User: The target is the anti-sigma B factor antagonist from Acidobacteriaceae.

Target sequence: MPETAAASPMLTTETKHYRNDVVLVICHGRLVAGSEGILYTTVHGFIPTKKRIILDLADLQHTDSLGLGTLTRLYVSAKSAGCSLELMHLSKQIRHLLGLTNLFNVFTIIAESGVKFI

Starting minibinder: NKKLNEKEKEILREIVEKLKKAKKRMKKDIKEYEEGKNKSEEDKEFKKYAKEVFESVGPDKFLEMFEELIREADEAENQ

Predicted starting complex, target first:
């Protein structure tokens, strides 16, 4: 039975480009120590050229304080450069972590309707 | 991370202040959880999660990470 547990990828991303310099980054797996650099490198590469960078976190199974630190570093860079970093599909775990760290209102959190217009 | 520009440093300082407040609240929440002073099952679950995060990583390490970034940027600026 235990032999069938799939190896969980640390973090993978899929990127979809839309009109008006909008990019959607779909996250899969875990945003933790050892995987946070993947997300950082990918998203930071869109700063400052994209107007909106949207992270879809629906399939982000777990994150920790280092992962949250990575999101925060990206927010700082984006805001400084005039880019909008936006999050959607926050899990209960991520919402709790943002609440615990008093960062819930730092990030722009959008509903799915905010993406449908692209 | 070479150097934070002045905009980045200002934004990060604001975030650090939010994290300092969160640290105080988290310590209080953990104490209340351990003492059984929970207002609801949802409140208890939230406080339990705070304890788990604090014990595994700790808000001090999270806060120290951002304070170190600010300190490094300030030192680079003085060179």
């Amino acid at each position: 039975m235990p032999e069938t547990a799939a190896a969980s990828p640390m973090l993978t991303t899929e990127t979809k480009h839309y009109r008006n310099d909008v990019v959607l980054v779909i996250c899969h797996g875990r945003l933790v120590a050892g995987s946070e650099g993947i997300l950082y490198t990918t998203v930071h590469g869109f700063i400052p050229t994209k107007k909106r960078i949207i992270l879809d976190l629906a399939d982000l199974q777990h994150t920790d304080s280092l992962g949250l630190g990575t999101l925060t570093r990206l927010y700082v860079s984006a805001k400084s450069a005039g880019c909008s970093l936006e999050l959607m599909h926050l899990s209960k775990q991520i919402r709790h972590l943002l609440g615990l760290t008093n960062l819930f209102n730092v990030f722009t959190i959008i509903a799915e309707s905010g993406v449908k217009f692209i | 991370n070479k150097k934070l520009n002045e905009k980045e440093k200002e934004i990060l300082r604001e975030i650090v202040e939010k994290l300092k407040k969160a640290k105080k609240r988290m310590k209080k929440d953990i104490k209340e959880y351990e003492e059984g002073k929970n207002k609801s099952e949802e409140d208890k679950e939230f406080k339990k999660y705070a304890k788990e995060v604090f014990e595994s990583v700790g808000p001090d390490k999270f806060l120290e990470m951002f304070e170190e970034l600010i300190r490094e940027a300030d030192e680079a600026e003085n060179q």

Advisor: Every structure and effect described here comes from a computed prediction of the interface, and none is measured.

User: Estimate whether P59V+F62M improves, impairs or maintains binding.

Advisor: It is predicted to improve binding, and this variant becomes the reference for further swaps. In binder helix 3, F62 lies against target S65, L68, G69 and L103, while M62 keeps only S65 and L68. V59 grazes target T101, where proline has no lasting contact, and binder I15, V57 and M65 gain target V106, L97 and L66, respectively. A flexible side chain in place of the ring may let the helices settle, though either swap could be responsible.

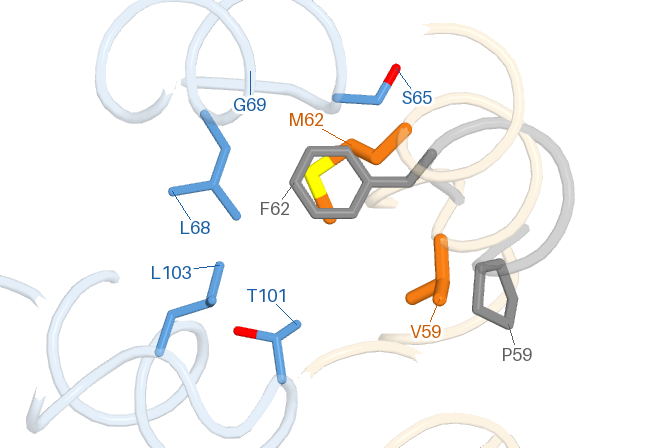
P59V+F62M beside target S65, L68, G69, T101 and L103, with old side chains gray, new ones orange and target residues blue. These views use one predicted model apiece and draw its polar contacts as dashes; the text follows the consensus of the predictions, so the two can differ.

User: Classify F66Y as affinity-enhancing, affinity-reducing or neutral.

Advisor: Affinity-reducing, by prediction, so F66 stays. Either ring on helix 3 rests against target G69 and T72, and tyrosine adds a hydrogen bond to T72. That bond may not repay the cost of stripping water from the hydroxyl.

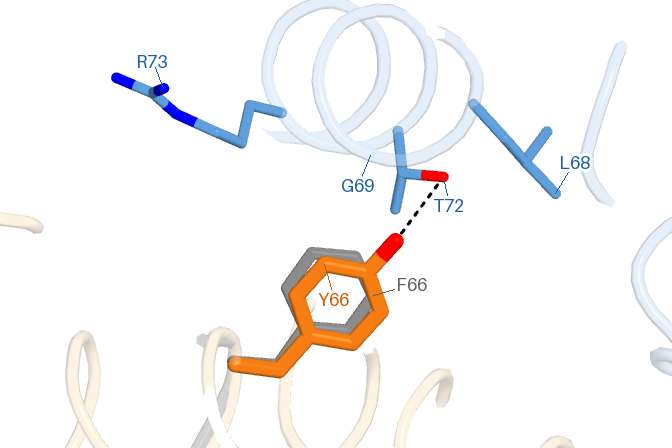
F66Y with target L68, G69, T72 and R73.

User: Is A22G+A50V something I'd regret ordering, binding-wise?

Advisor: No, predicted binding improves, and the reference takes both swaps. V50 in helix 2 reaches target L100, which alanine does not steadily touch. In helix 1, A22 sits against target T101, whereas G22 only skims that area, and binder K18 stops leaning on target N102. Better hydrophobic cover of L100 is a plausible reason, but the swaps are not tested separately.

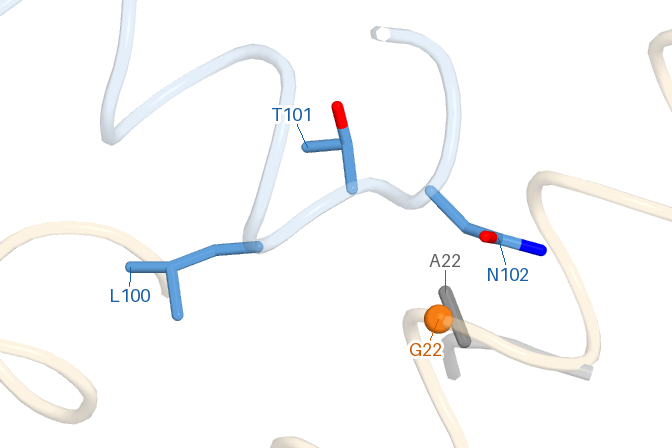
A22G with target L100, T101 and N102.

User: What would you expect if E8T were applied to the binder?

Advisor: Expect roughly unchanged binding, so the reference keeps E8. This helix 1 glutamate lies along target V76 and S80, and threonine trades that for a hydrogen bond to S80. Contacts come and go elsewhere too, and may simply balance.

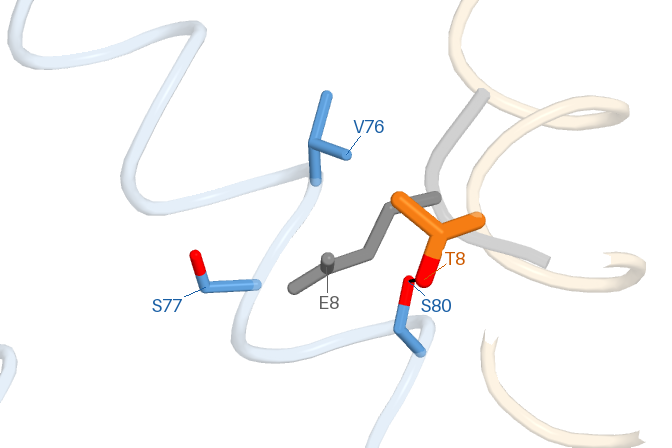
E8T with target V76, S77 and S80.

User: Does L12R+I15V improve, impair or maintain binding?

Advisor: It is predicted to impair binding, and neither helix 1 swap is kept. R12 touches target V76 as leucine does. V15 retains target T72 and Y75 but falls short of V106, and binder L19, F46 and M65 lose contacts too. The cost could come from the shorter side chain or from placing a charge beside a hydrophobic residue.

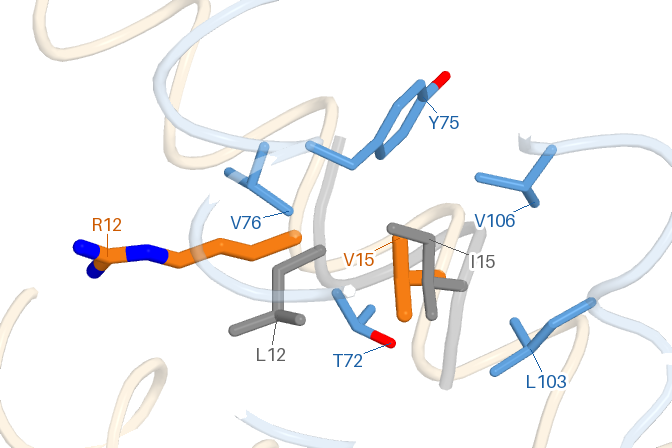
L12R+I15V with target T72, Y75, V76, L103 and V106.

User: How would you classify I11K+F46V for affinity?

Advisor: Strongly affinity-reducing in the prediction, so the reference stands. I11 in helix 1 nestles among target Y75, V76, K79 and S80, while lysine keeps only Y75 and V76. In helix 2, V46 loses the phenylalanine's contact with target L100. Binder L12 also leaves target V76. A positive charge probably suits the greasy patch beside target K79 poorly, though its share of the loss is unknown.

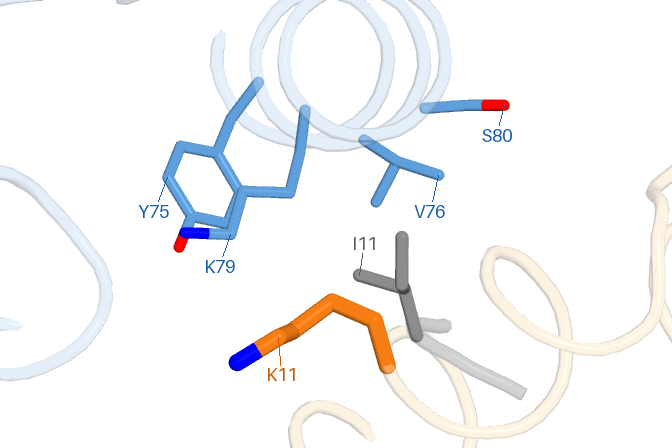
I11K with target Y75, V76, K79 and S80.

User: Would I regret ordering K7T+M26F?

Advisor: Probably; modelled binding gets worse, and both helix 1 swaps are dropped. T7 still touches target S80 but lacks lysine's hydrogen bond to its backbone. F26 loses methionine's contact with target L100, and binder F46 and Y49 come away from that leucine as well. The rigid ring may disturb this cluster, although the missing bond could also matter.

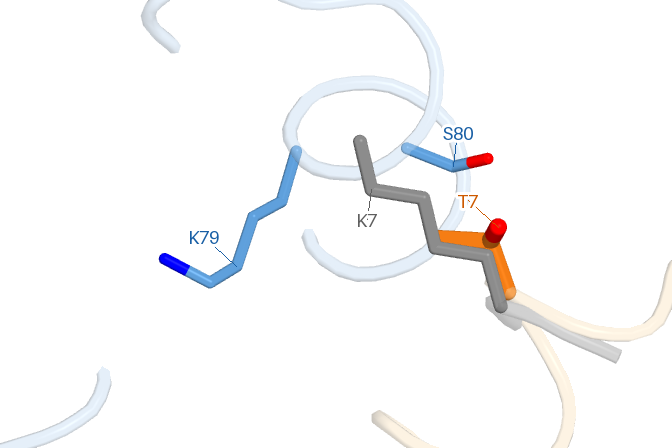
K7T with target K79 and S80.

User: What should I expect from K2R?

Advisor: Expect about the same binding, with no change to the reference. K2, in the binder's opening loop, has no stable partner, and arginine merely brushes target H44 and S77. Keeping the same charge at the rim seems to matter little.

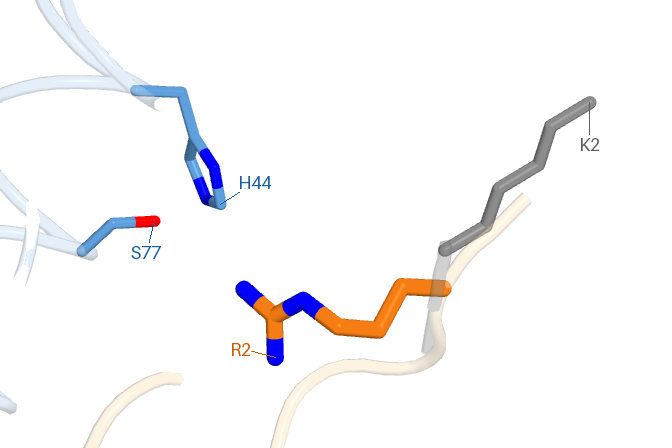
K2R with target H44 and S77.

User: Estimate the effect of V53L+F66S on binding.

Advisor: Predicted binding is impaired, so the variant is set aside. In helix 2, V53 meets target L100, whereas the longer leucine shifts to H96 and L97. S66 gives up the ring's contacts with target G69 and T72. Glycine leaves a shallow space on a helix that a ring can cover and serine probably cannot, but either swap may contribute.

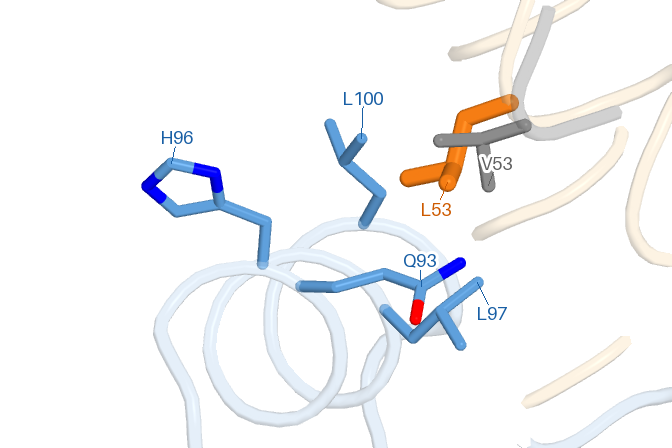
V53L with target Q93, H96, L97 and L100.

User: Is K2Y+M65S affinity-enhancing, affinity-reducing or neutral?

Advisor: Neutral, as computed, and the reference is unchanged. Neither lysine nor tyrosine at binder position 2 holds on to the target. In helix 3, S65 loses methionine's contact with target L66, which suggests that this contact is dispensable.

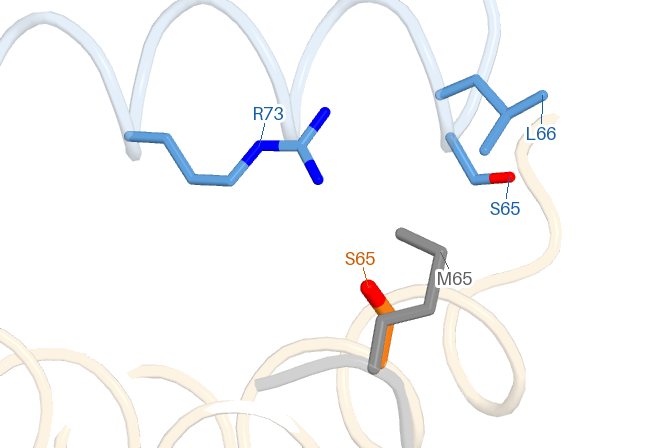
Binder M65S with target S65, L66 and R73.

User: Is M26I an order I'd regret?

Advisor: Probably; binding is predicted to weaken, so M26 stays. Isoleucine still touches target L100, but binder F46 and Y49 no longer do, and binder K7 loses its hydrogen bond to target S80. Methionine's long, unbranched chain may leave room for its neighbours to gather around that leucine.

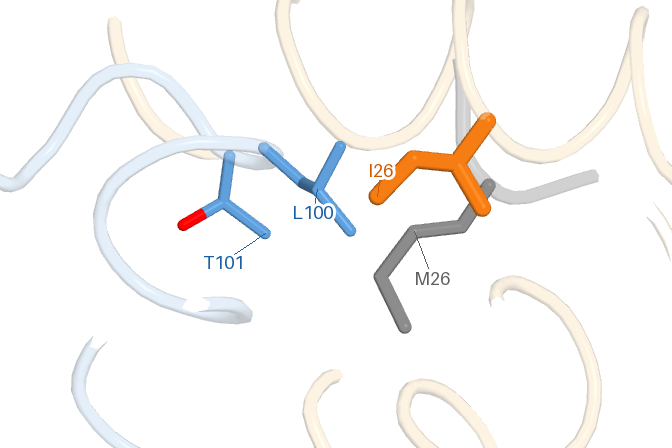
M26I with target L100 and T101.

User: What would you expect if L19F+F46M were tested against the target?

Advisor: Expect similar binding, and neither swap is carried forward. F19 in helix 1 meets target T101 and L103 just as leucine does, while M46 loses the contact with target L100. The F46 ring therefore looks replaceable, unless F19 is compensating.

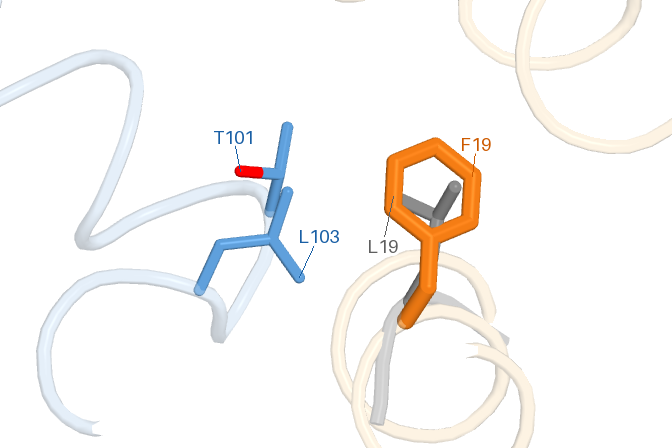
L19F with target T101 and L103.

User: Would E8F+M62Y improve, impair or maintain binding?

Advisor: It is predicted to impair binding greatly, so the reference holds. F8 keeps target V76 and S80 and adds S77. Y62 leaves target S65, lies against L68 and G69, and hydrogen-bonds to the L68 backbone. Other contacts appear, but binder K7 loses its hydrogen bond and binder M65 leaves target L66. A bulky polar ring may fit poorly at position 62, though the contacts alone don't explain so large a drop.

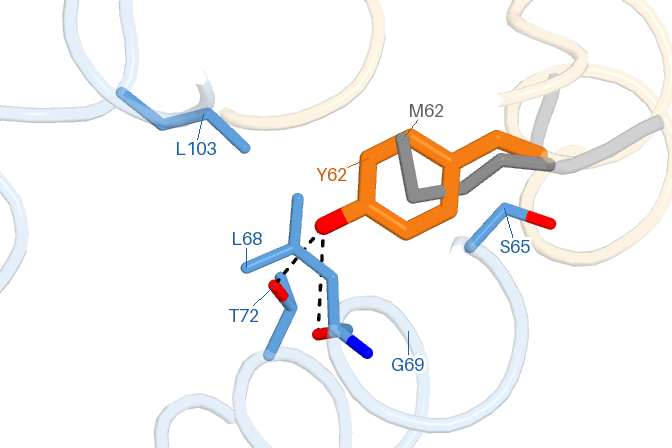
M62Y with target S65, L68, G69, T72 and L103.

User: Classify the V59H+F66T variant.

Advisor: Its computed affinity is sharply reduced, and both helix 3 swaps are discarded. H59 loses valine's light touch on target T101, and T66 has none of the ring's contact with target G69 and T72. Binder K18 and R25 gain contacts, while K7 loses its hydrogen bond and F46 leaves target L100. The result fits a need for phenylalanine at position 66, with histidine possibly adding to the damage.

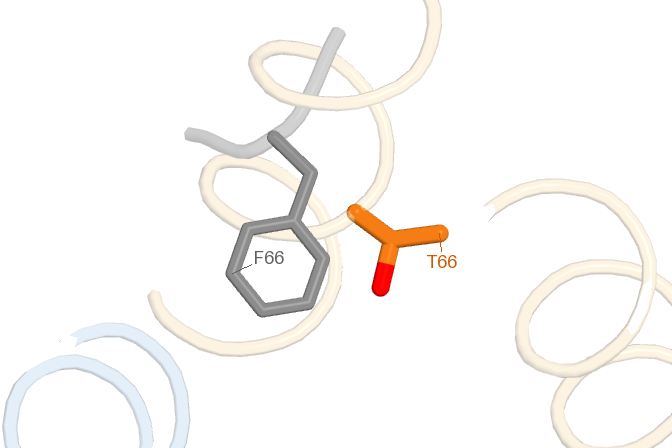
F66T, with the old binder laid onto the new pose and no target residue near enough to draw.

User: Binding-wise, would I regret L19H+K21T?

Advisor: Not really; predicted binding is about level, and the reference stays. In helix 1, H19 keeps target T101 and hydrogen-bonds to its backbone, but loses L103. T21, like lysine, only grazes target N102. The new polar bond may offset the lost hydrophobic contact.

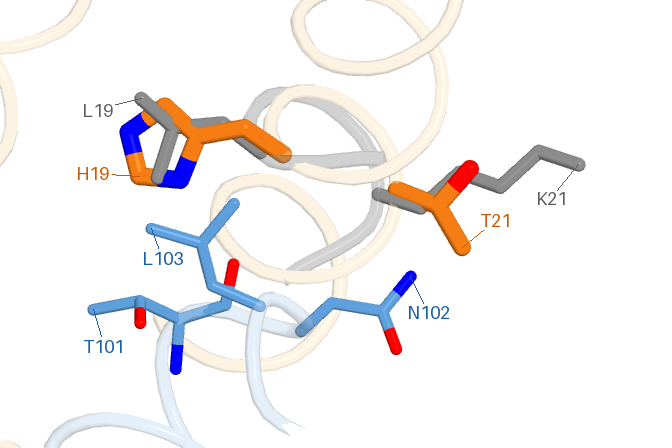
L19H+K21T with target T101, N102 and L103.

User: What would you expect from M62L?

Advisor: Expect stronger binding, and L62 joins the reference. Leucine touches the same target residues as methionine, S65 and L68, and binder M26 gains target T101. With local partners unchanged, the benefit may come from a snugger shape, or from leucine having less flexibility to lose on binding.

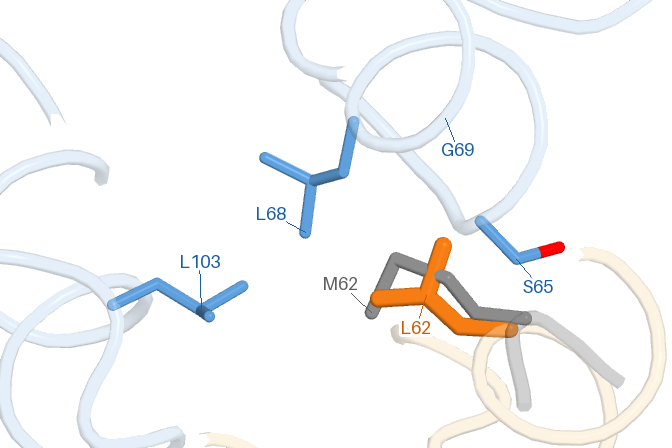
M62L with target S65, L68, G69 and L103.

User: Estimate whether K3P+K23I improves, impairs or maintains binding.

Advisor: It is predicted to improve binding and becomes the reference. Neither position 3 in the opening loop nor position 23 in helix 1 steadily touches the target, before or after. Binder V57 gains target D64, and binder V59 settles against target T101 as M26 leaves it. Any effect is presumably indirect, and the contacts don't establish its cause.

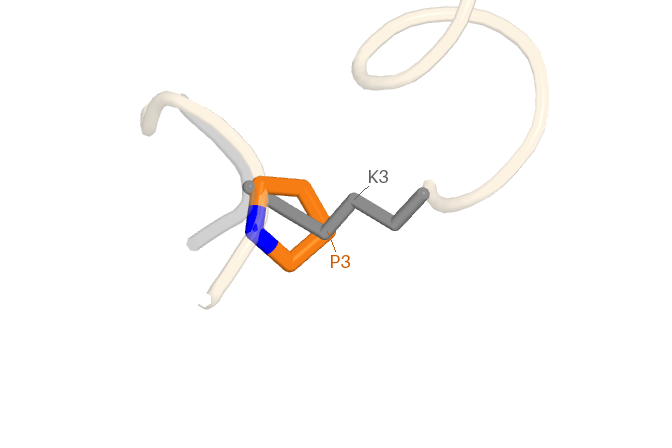
K3P, with no target residue near enough to draw.

User: Is N5E+R25Q enhancing, reducing or neutral for affinity?

Advisor: Neutral in the prediction, so it is not adopted. Loop residue N5 skims target S80, and R25 in helix 1 skims target G99 and N102. Their replacements lose these faint contacts, which apparently contribute little.

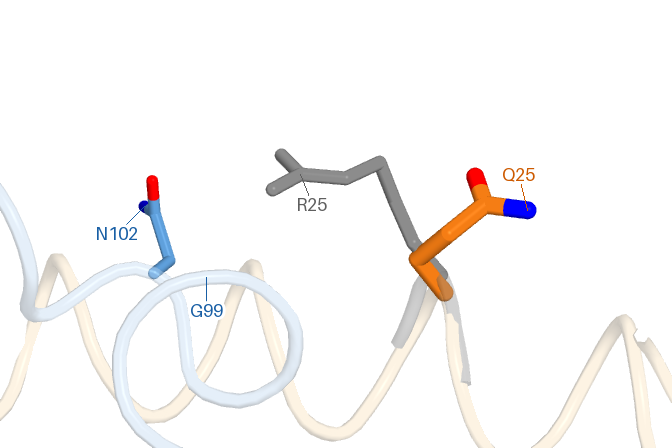
R25Q with target G99 and N102.

User: Which variant ranks highest overall?

Advisor: The one carrying K3P+A22G+K23I+A50V+P59V+F62L relative to the start. Its predicted binding is far better than the starting design's, and its interface is modelled with confidence.

Final sequence: NKPLNEKEKEILREIVEKLKKGIKRMKKDIKEYEEGKNKSEEDKEFKKYVKEVFESVGVDKLLEMFEELIREADEAENQ

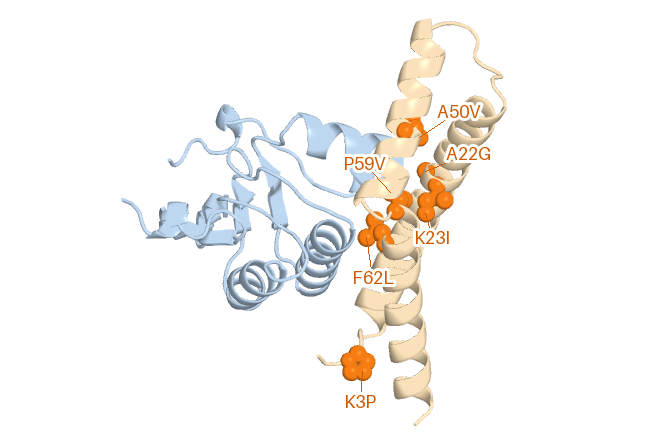
The final complex, with the target pale blue, the binder pale orange and side chains that differ from the start as orange spheres.

User: What does this target want from a binder?

Advisor: The predictions favor well-fitted hydrophobic side chains across the binder's helices. On helix 3, they prefer leucine at 62 against target S65 and L68, and phenylalanine at 66 over target G69 and T72. Around target L100 they favor flexible M26. Single swaps support each of these choices.

Paired swaps give less certain support to V50 and V53 beside target L100, to V59 at target T101, and to I11, L12 and I15 along the target surface around Y75 and V76. G22, P3 and I23 belong to favored pairs, with their individual roles unresolved. Binder positions 2, 5, 19, 21, 25 and 65 tolerate the swaps tried.

The predictions argue against a hydroxyl or small polar residue at 66 and against isoleucine at 26. More tentatively, they disfavor rings at 26 or 62, positive charge at 11 or 12, and a shorter side chain at 15. Swapped-in side chains that add a hydrogen bond bring no predicted gain in these variants, so nonpolar fit is the better guide.